# Replacements in an antibody Fv against a Pontibacillus sigma factor

The target is a sigma-70 family RNA polymerase sigma factor from Pontibacillus.

Target sequence: MELSSQQLNKIIQDERAKETFIEQLIKEYHQSITRLAFTYVKDQPLAEEVTQDVFLTCFHKIESFRNDSSIKTWLYRITINKSKDQLRKQKFIDLLPFQPDETIKK

Starting Fv, with heavy (H:) and light (L:) chains each numbered sequentially: VH: QVQLQQSGAELMKPGASVKISCKATGYSFTVAAWEWVKQRPGHGLEWIGEIVPKFGLTHYNEKFKGKATFTADKSSNTAYMQLSSLTSEDSAVYYCARGNRKDPSSIIYWGQGTSVTVSS VL: DIKMTQSPSSMYASLGERVTITCKASQDIDDELNWFQQKPGKSPKTLIYRTDELHDGVPSRFSGSGSGQDYSLTISSLEYEDMGIYYCLQSDDLTKTFGSGTKLEIK

All structures and effects on binding described here are computed, not measured.

## Design 1: H:A32->V

H:A32, in CDR-H1, only grazes target F59. Replacing it with valine is predicted to favor complex formation, so this design becomes the parent, the best so far and the base for further replacements.

Valine also just grazes F59, so the contacts do not explain the gain. Its branched side chain may help shape the loop.

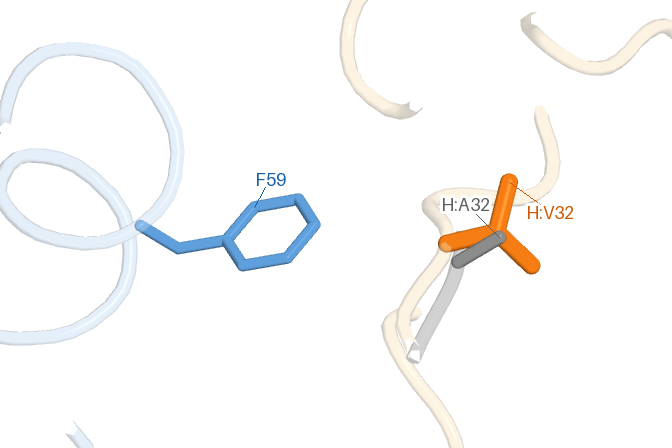
H:A32->V near target F59, with the old side chain gray, the new one orange and target residues blue. Here and below, any dashes link polar atoms that lie close in one sampled model; a bond that most other predictions lack is treated as absent in the text.

## Design 2: H:T30->A

In the parent, H:T30 of CDR-H1 hydrogen-bonds to target E15 through both backbone and side chain. The prediction for alanine is weakened binding, and threonine stays.

Alanine has no hydroxyl and merely brushes E15. H:V31 also loses its packing against target E15, as does H:F55 against target F59, suggesting that the threonine helps seat its neighbors.

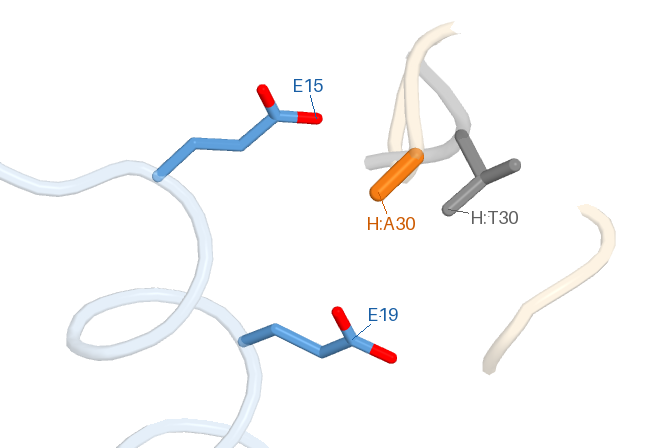
H:T30->A with target E15 and E19.

## Design 3: H:V31->S + H:F55->W

H:V31 in CDR-H1 lies against target E15 and E19, with a backbone hydrogen bond to E15. H:F55 in CDR-H2 rests on target I22, E23, I26 and F59. Set against the parent, the variant is expected to bind tighter, and both replacements are carried forward.

Serine packs against E19 and hydrogen-bonds to it. Tryptophan covers E19, I22, I26 and F59 and hydrogen-bonds to E23. Each adds a donor beside an acidic residue, which plausibly outweighs the loss of H:T30's hydrogen bond to E15 and H:E50's packing on target H60. Their contributions cannot be separated.

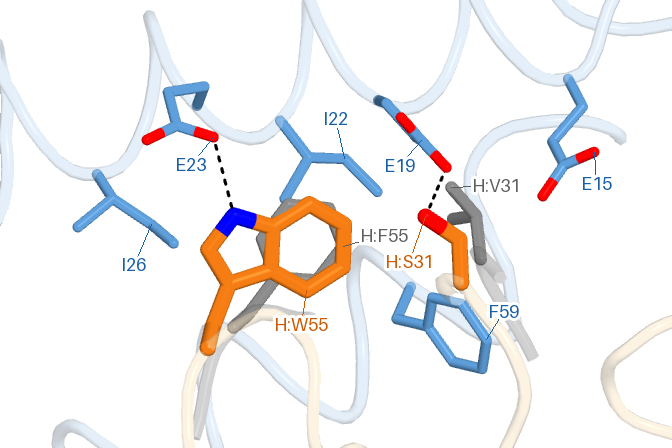
H:V31->S + H:F55->W among target E15, E19, I22, E23, I26 and F59.

## Design 4: H:W55->M + L:L94->R

H:W55 spans the target's hydrophobic patch of I22, I26 and F59, while L:L94 in CDR-L3 sits against target D53 and L56. Methionine and arginine together are predicted to strongly disfavor complex formation, and neither is kept.

No reliable pose emerges, so there are no new contacts to read. Methionine lacks the broad ring and its donor, and arginine may put a charge against nonpolar L56. Either could be responsible.

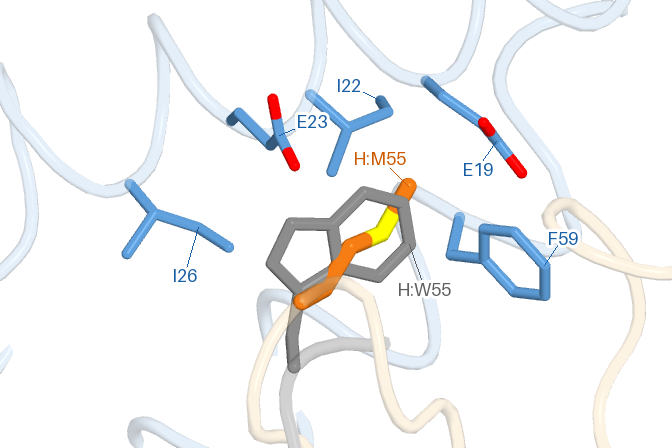
H:W55->M with target E19, I22, E23, I26 and F59.

## Design 5: H:T30->I + H:S31->V

H:T30 now has no stable target contact, whereas H:S31 touches and hydrogen-bonds to target E19. For this pair, computed binding is weakened relative to the parent, which stands.

Isoleucine only skims target E15. Valine regains its backbone bond to E15 and leans on E19, but its side chain cannot hydrogen-bond. That loss may explain the result, although isoleucine could contribute. New contacts elsewhere, H:E50 against target H60 and a salt bridge from L:D93 to target K82, do not compensate.

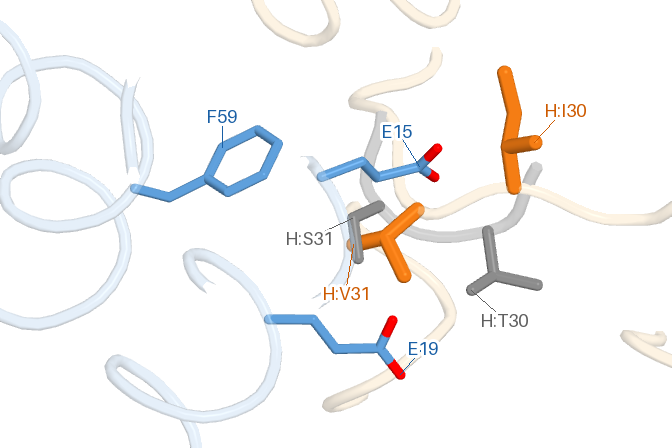
H:T30->I + H:S31->V near target E15, E19 and F59.

## Design 6: H:W34->T

H:W34 in CDR-H1 makes no lasting contact with the target. Compared with the parent, the threonine variant is expected to bind more weakly, so tryptophan stays.

Threonine makes no lasting contact either, leaving the result unexplained by the interface. A large aromatic residue here may support the binding loops from within the antibody.

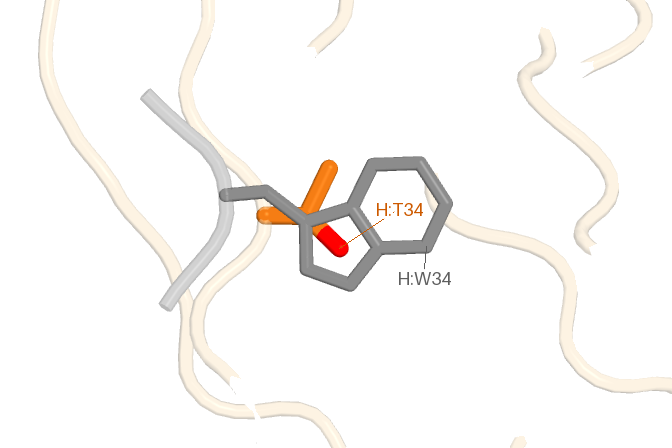
H:W34->T, with no target residue close enough to draw.

## Design 7: H:S105->G + L:D92->Y

H:S105 in CDR-H3 touches and hydrogen-bonds to target H60. L:D92 in CDR-L3 holds target K61 through a salt bridge and a backbone hydrogen bond. The replacements are predicted to leave complex formation essentially unaffected, and the parent is retained.

Glycine makes only glancing contact with target F59 and H60. Tyrosine gives up the salt bridge but keeps the backbone bond. The lost interactions may be worth little, as is common where water competes for polar groups, or the replacements may offset each other.

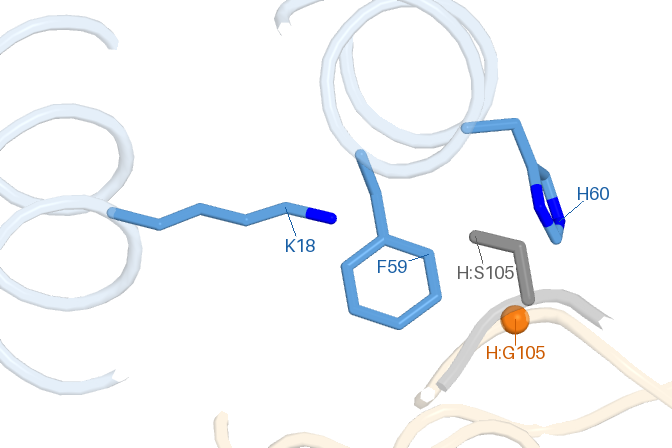
H:S105->G with target K18, F59 and H60.

## Design 8: H:L57->H + L:D92->W

H:L57 in CDR-H2 nestles against target Q52, F55 and L56, and L:D92 pairs with target K61. Here the prediction is greatly weakened binding, and the pair is dropped.

The variant cannot be placed on the target with confidence. Polar histidine may suit leucine's largely hydrophobic site poorly, but the bulk of tryptophan could also interfere.

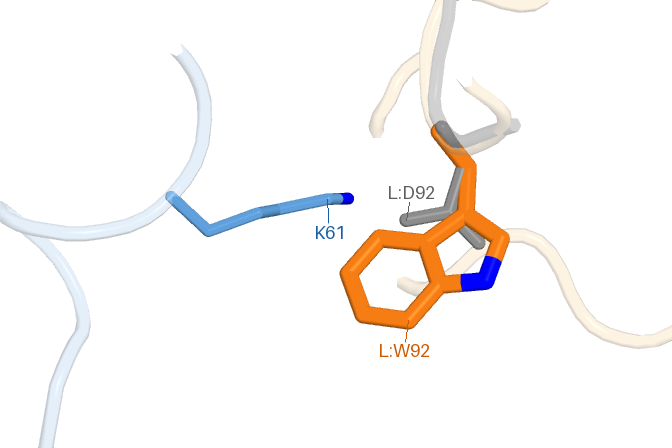
L:D92->W near target K61, with the variant laid onto the parent's pose.

## Design 9: H:T30->R + H:W55->L

H:T30 has no steady partner, while H:W55 covers the hydrophobic patch and bonds to target E23. Against the parent, this variant is expected to bind far more weakly and is not kept.

Arginine contacts target E15 and forms a salt bridge with E19, but also approaches the positive target R16. Leucine touches I22, E23 and F59, without reaching I26 or making the hydrogen bond. H:S31 loses its bond to E19, and H:L57 its packing on target Q52. Both designs that remove H:W55 fare very poorly, which suggests the ring matters, though neither changes it alone.

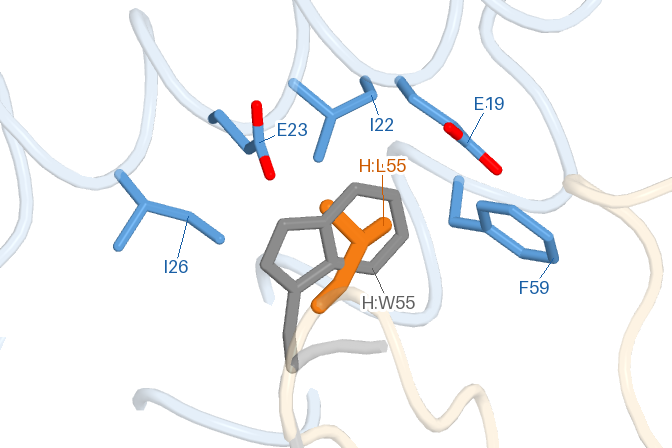
H:W55->L with target E19, I22, E23, I26 and F59.

## Design 10: H:S105->R + L:E32->D

H:S105 bonds to target H60, and L:E32 in CDR-L1 just reaches target K61. The modelled effect of these replacements is to disfavor complex formation, so the parent stays.

Arginine bonds to the H60 backbone and lies along H60 and K61, bringing two positive charges together. The shorter aspartate has no consistent target contact. Repulsion from K61, with less negative charge within reach, may outweigh a new salt bridge between L:D93 and target K82.

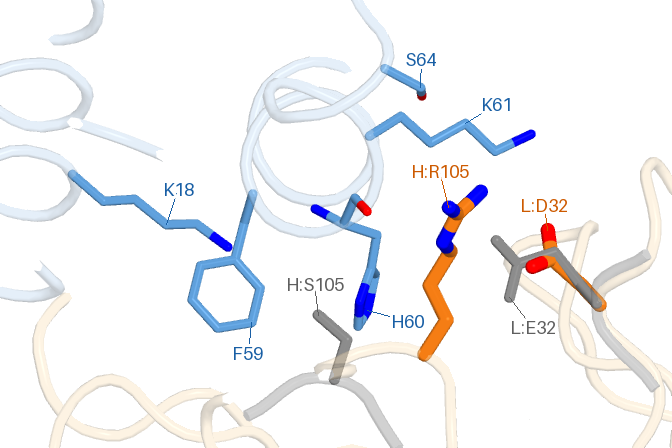
H:S105->R + L:E32->D with target K18, F59, H60, K61 and S64.

## Design 11: H:T58->E + H:P104->W

H:T58 in CDR-H2 hydrogen-bonds to target Q52 through backbone and side chain, and H:P104 in CDR-H3 rests on target F59. Predicted binding is weakened relative to the parent, and neither replacement goes forward.

Glutamate keeps only the backbone bond. Tryptophan spreads over target E15, K18, E19, I22 and F59, while H:A33 gains packing on F59, and H:E50 and H:H59 on target L56. More contact need not mean a better design: losing threonine's hydrogen bond or proline's rigidity may cost more than the added surface returns.

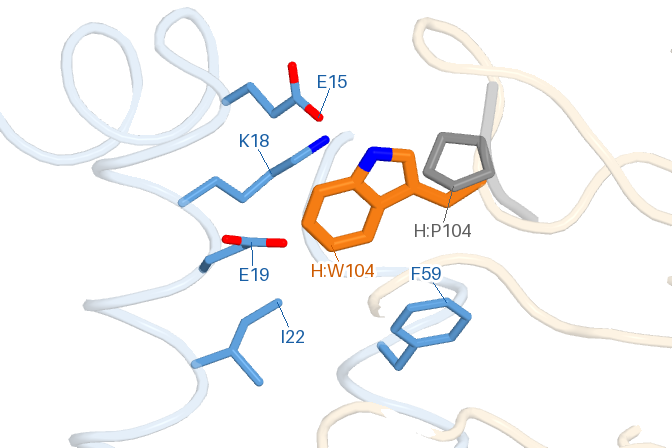
H:P104->W with target E15, K18, E19, I22 and F59.

## Design 12: L:D92->S

L:D92, with its salt bridge and backbone bond to target K61, is now replaced alone. Variant and parent are expected to bind about equally, and aspartate is retained.

Serine preserves only the backbone bond, as tyrosine does in design 7. The salt bridge therefore appears dispensable.

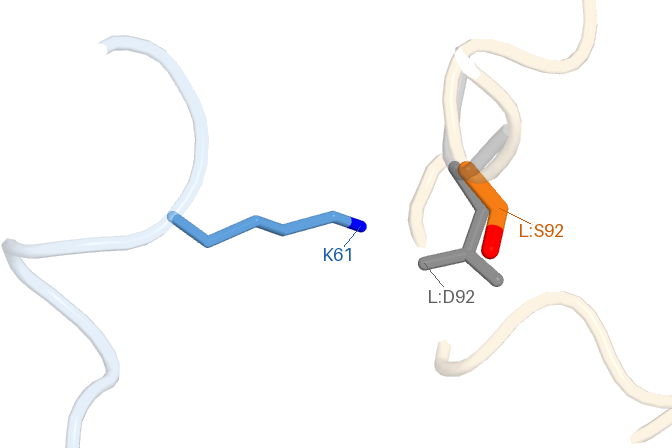
L:D92->S beside target K61.

## Design 13: H:S31->D

H:S31 sits against target E19 and hydrogen-bonds to it. Aspartate is predicted to disfavor complex formation heavily, so serine stays.

The hydrogen bond gives way to two neighboring negative charges. This single replacement shows that the position itself is sensitive, probably because E19 welcomes a donor and repels a carboxylate.

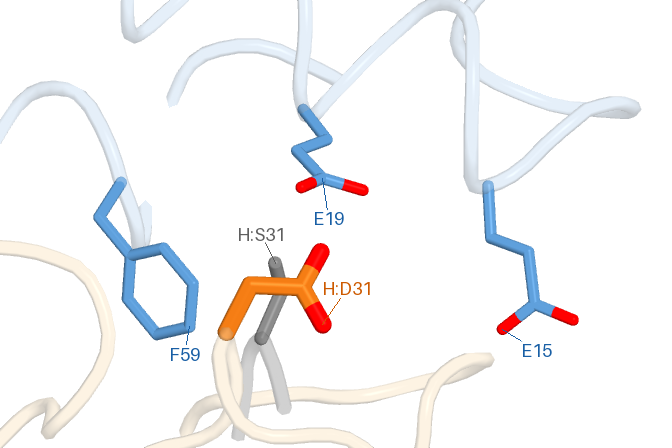
H:S31->D with target E15, E19 and F59.

## Design 14: H:S31->T + H:E50->D

H:S31 bonds to target E19, and H:E50 in CDR-H2 bonds to target H60. The computed result is sharply weakened binding, leaving the parent in place.

There is no trustworthy pose to inspect. Both replacements preserve the functional group but alter geometry: threonine's methyl may crowd the site, or aspartate may fall short of H60.

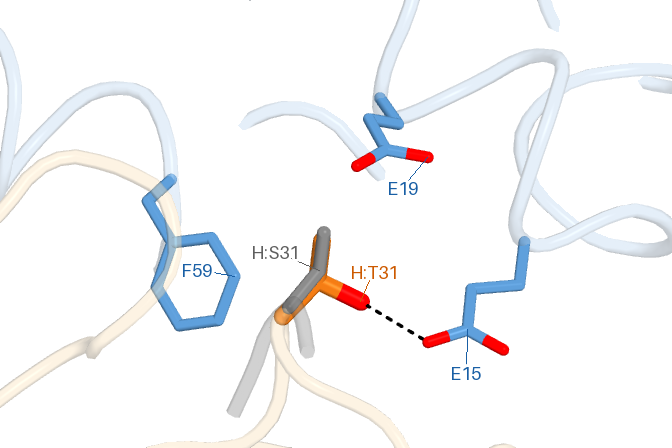
H:S31->T with target E15, E19 and F59.

## Design 15: H:S105->G

H:S105, which touches and bonds to target H60, is replaced on its own. Side by side, variant and parent are predicted to bind about the same, and serine remains.

Glycine only brushes target F59 and H60, so serine's hydrogen bond seems to add little. Together with design 12, this suggests that design 7 combines two roughly neutral replacements.

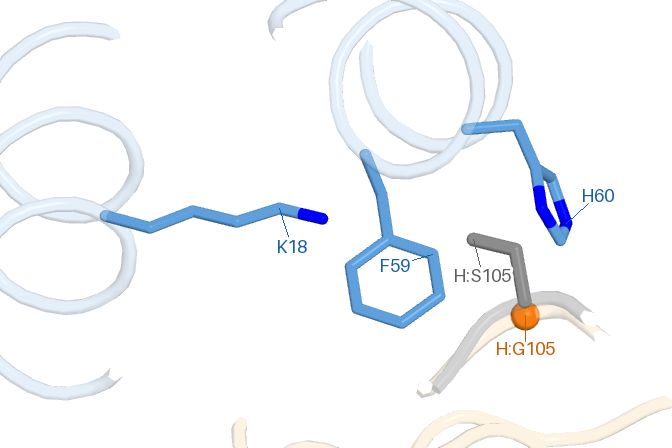
H:S105->G near target K18, F59 and H60.

## The final design: H:S31, H:V32 and H:W55

The best design overall is design 3, which carries H:V31->S + H:A32->V + H:F55->W. It is predicted to bind better than the starting Fv, with a confidently modelled interface.

Final sequence: VH: QVQLQQSGAELMKPGASVKISCKATGYSFTSVAWEWVKQRPGHGLEWIGEIVPKWGLTHYNEKFKGKATFTADKSSNTAYMQLSSLTSEDSAVYYCARGNRKDPSSIIYWGQGTSVTVSS VL: DIKMTQSPSSMYASLGERVTITCKASQDIDDELNWFQQKPGKSPKTLIYRTDELHDGVPSRFSGSGSGQDYSLTISSLEYEDMGIYYCLQSDDLTKTFGSGTKLEIK

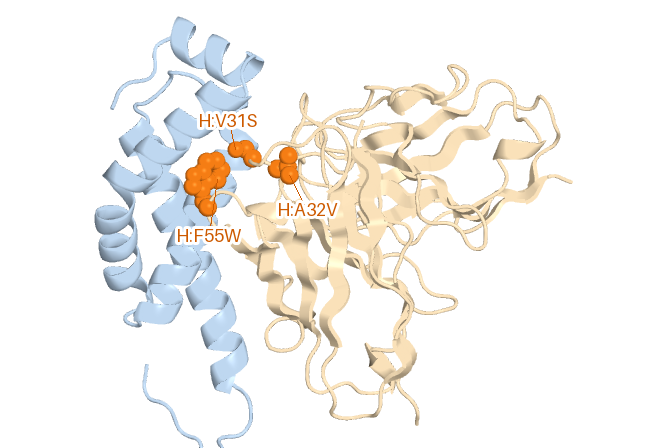
The final complex, with the target pale blue, the binder pale orange and side chains that differ from the start as orange spheres.

## What this target wants from a binder

The predictions favor a hydrophobic core with hydrogen-bond donors at its acidic rim. Tryptophan at H:55 covers target I22, I26 and F59 while bonding to E23, and leucine at H:57 and L:94 flanks target L56. These preferences are inferred from paired replacements, as is the case for keeping H:E50, H:T58 and H:P104.

At H:31, the predictions favor a small neutral donor facing target E19. They also favor valine at H:32 and tryptophan at H:34, despite little or no target contact. H:105 tolerates glycine, and L:92 tolerates serine or tyrosine, both of which keep the backbone bond to target K61.

The clearest thing to avoid is negative charge at H:31. Less certainly, the predictions argue against smaller side chains at H:55, polar or charged ones at the two leucines, and positive charge beside target K61.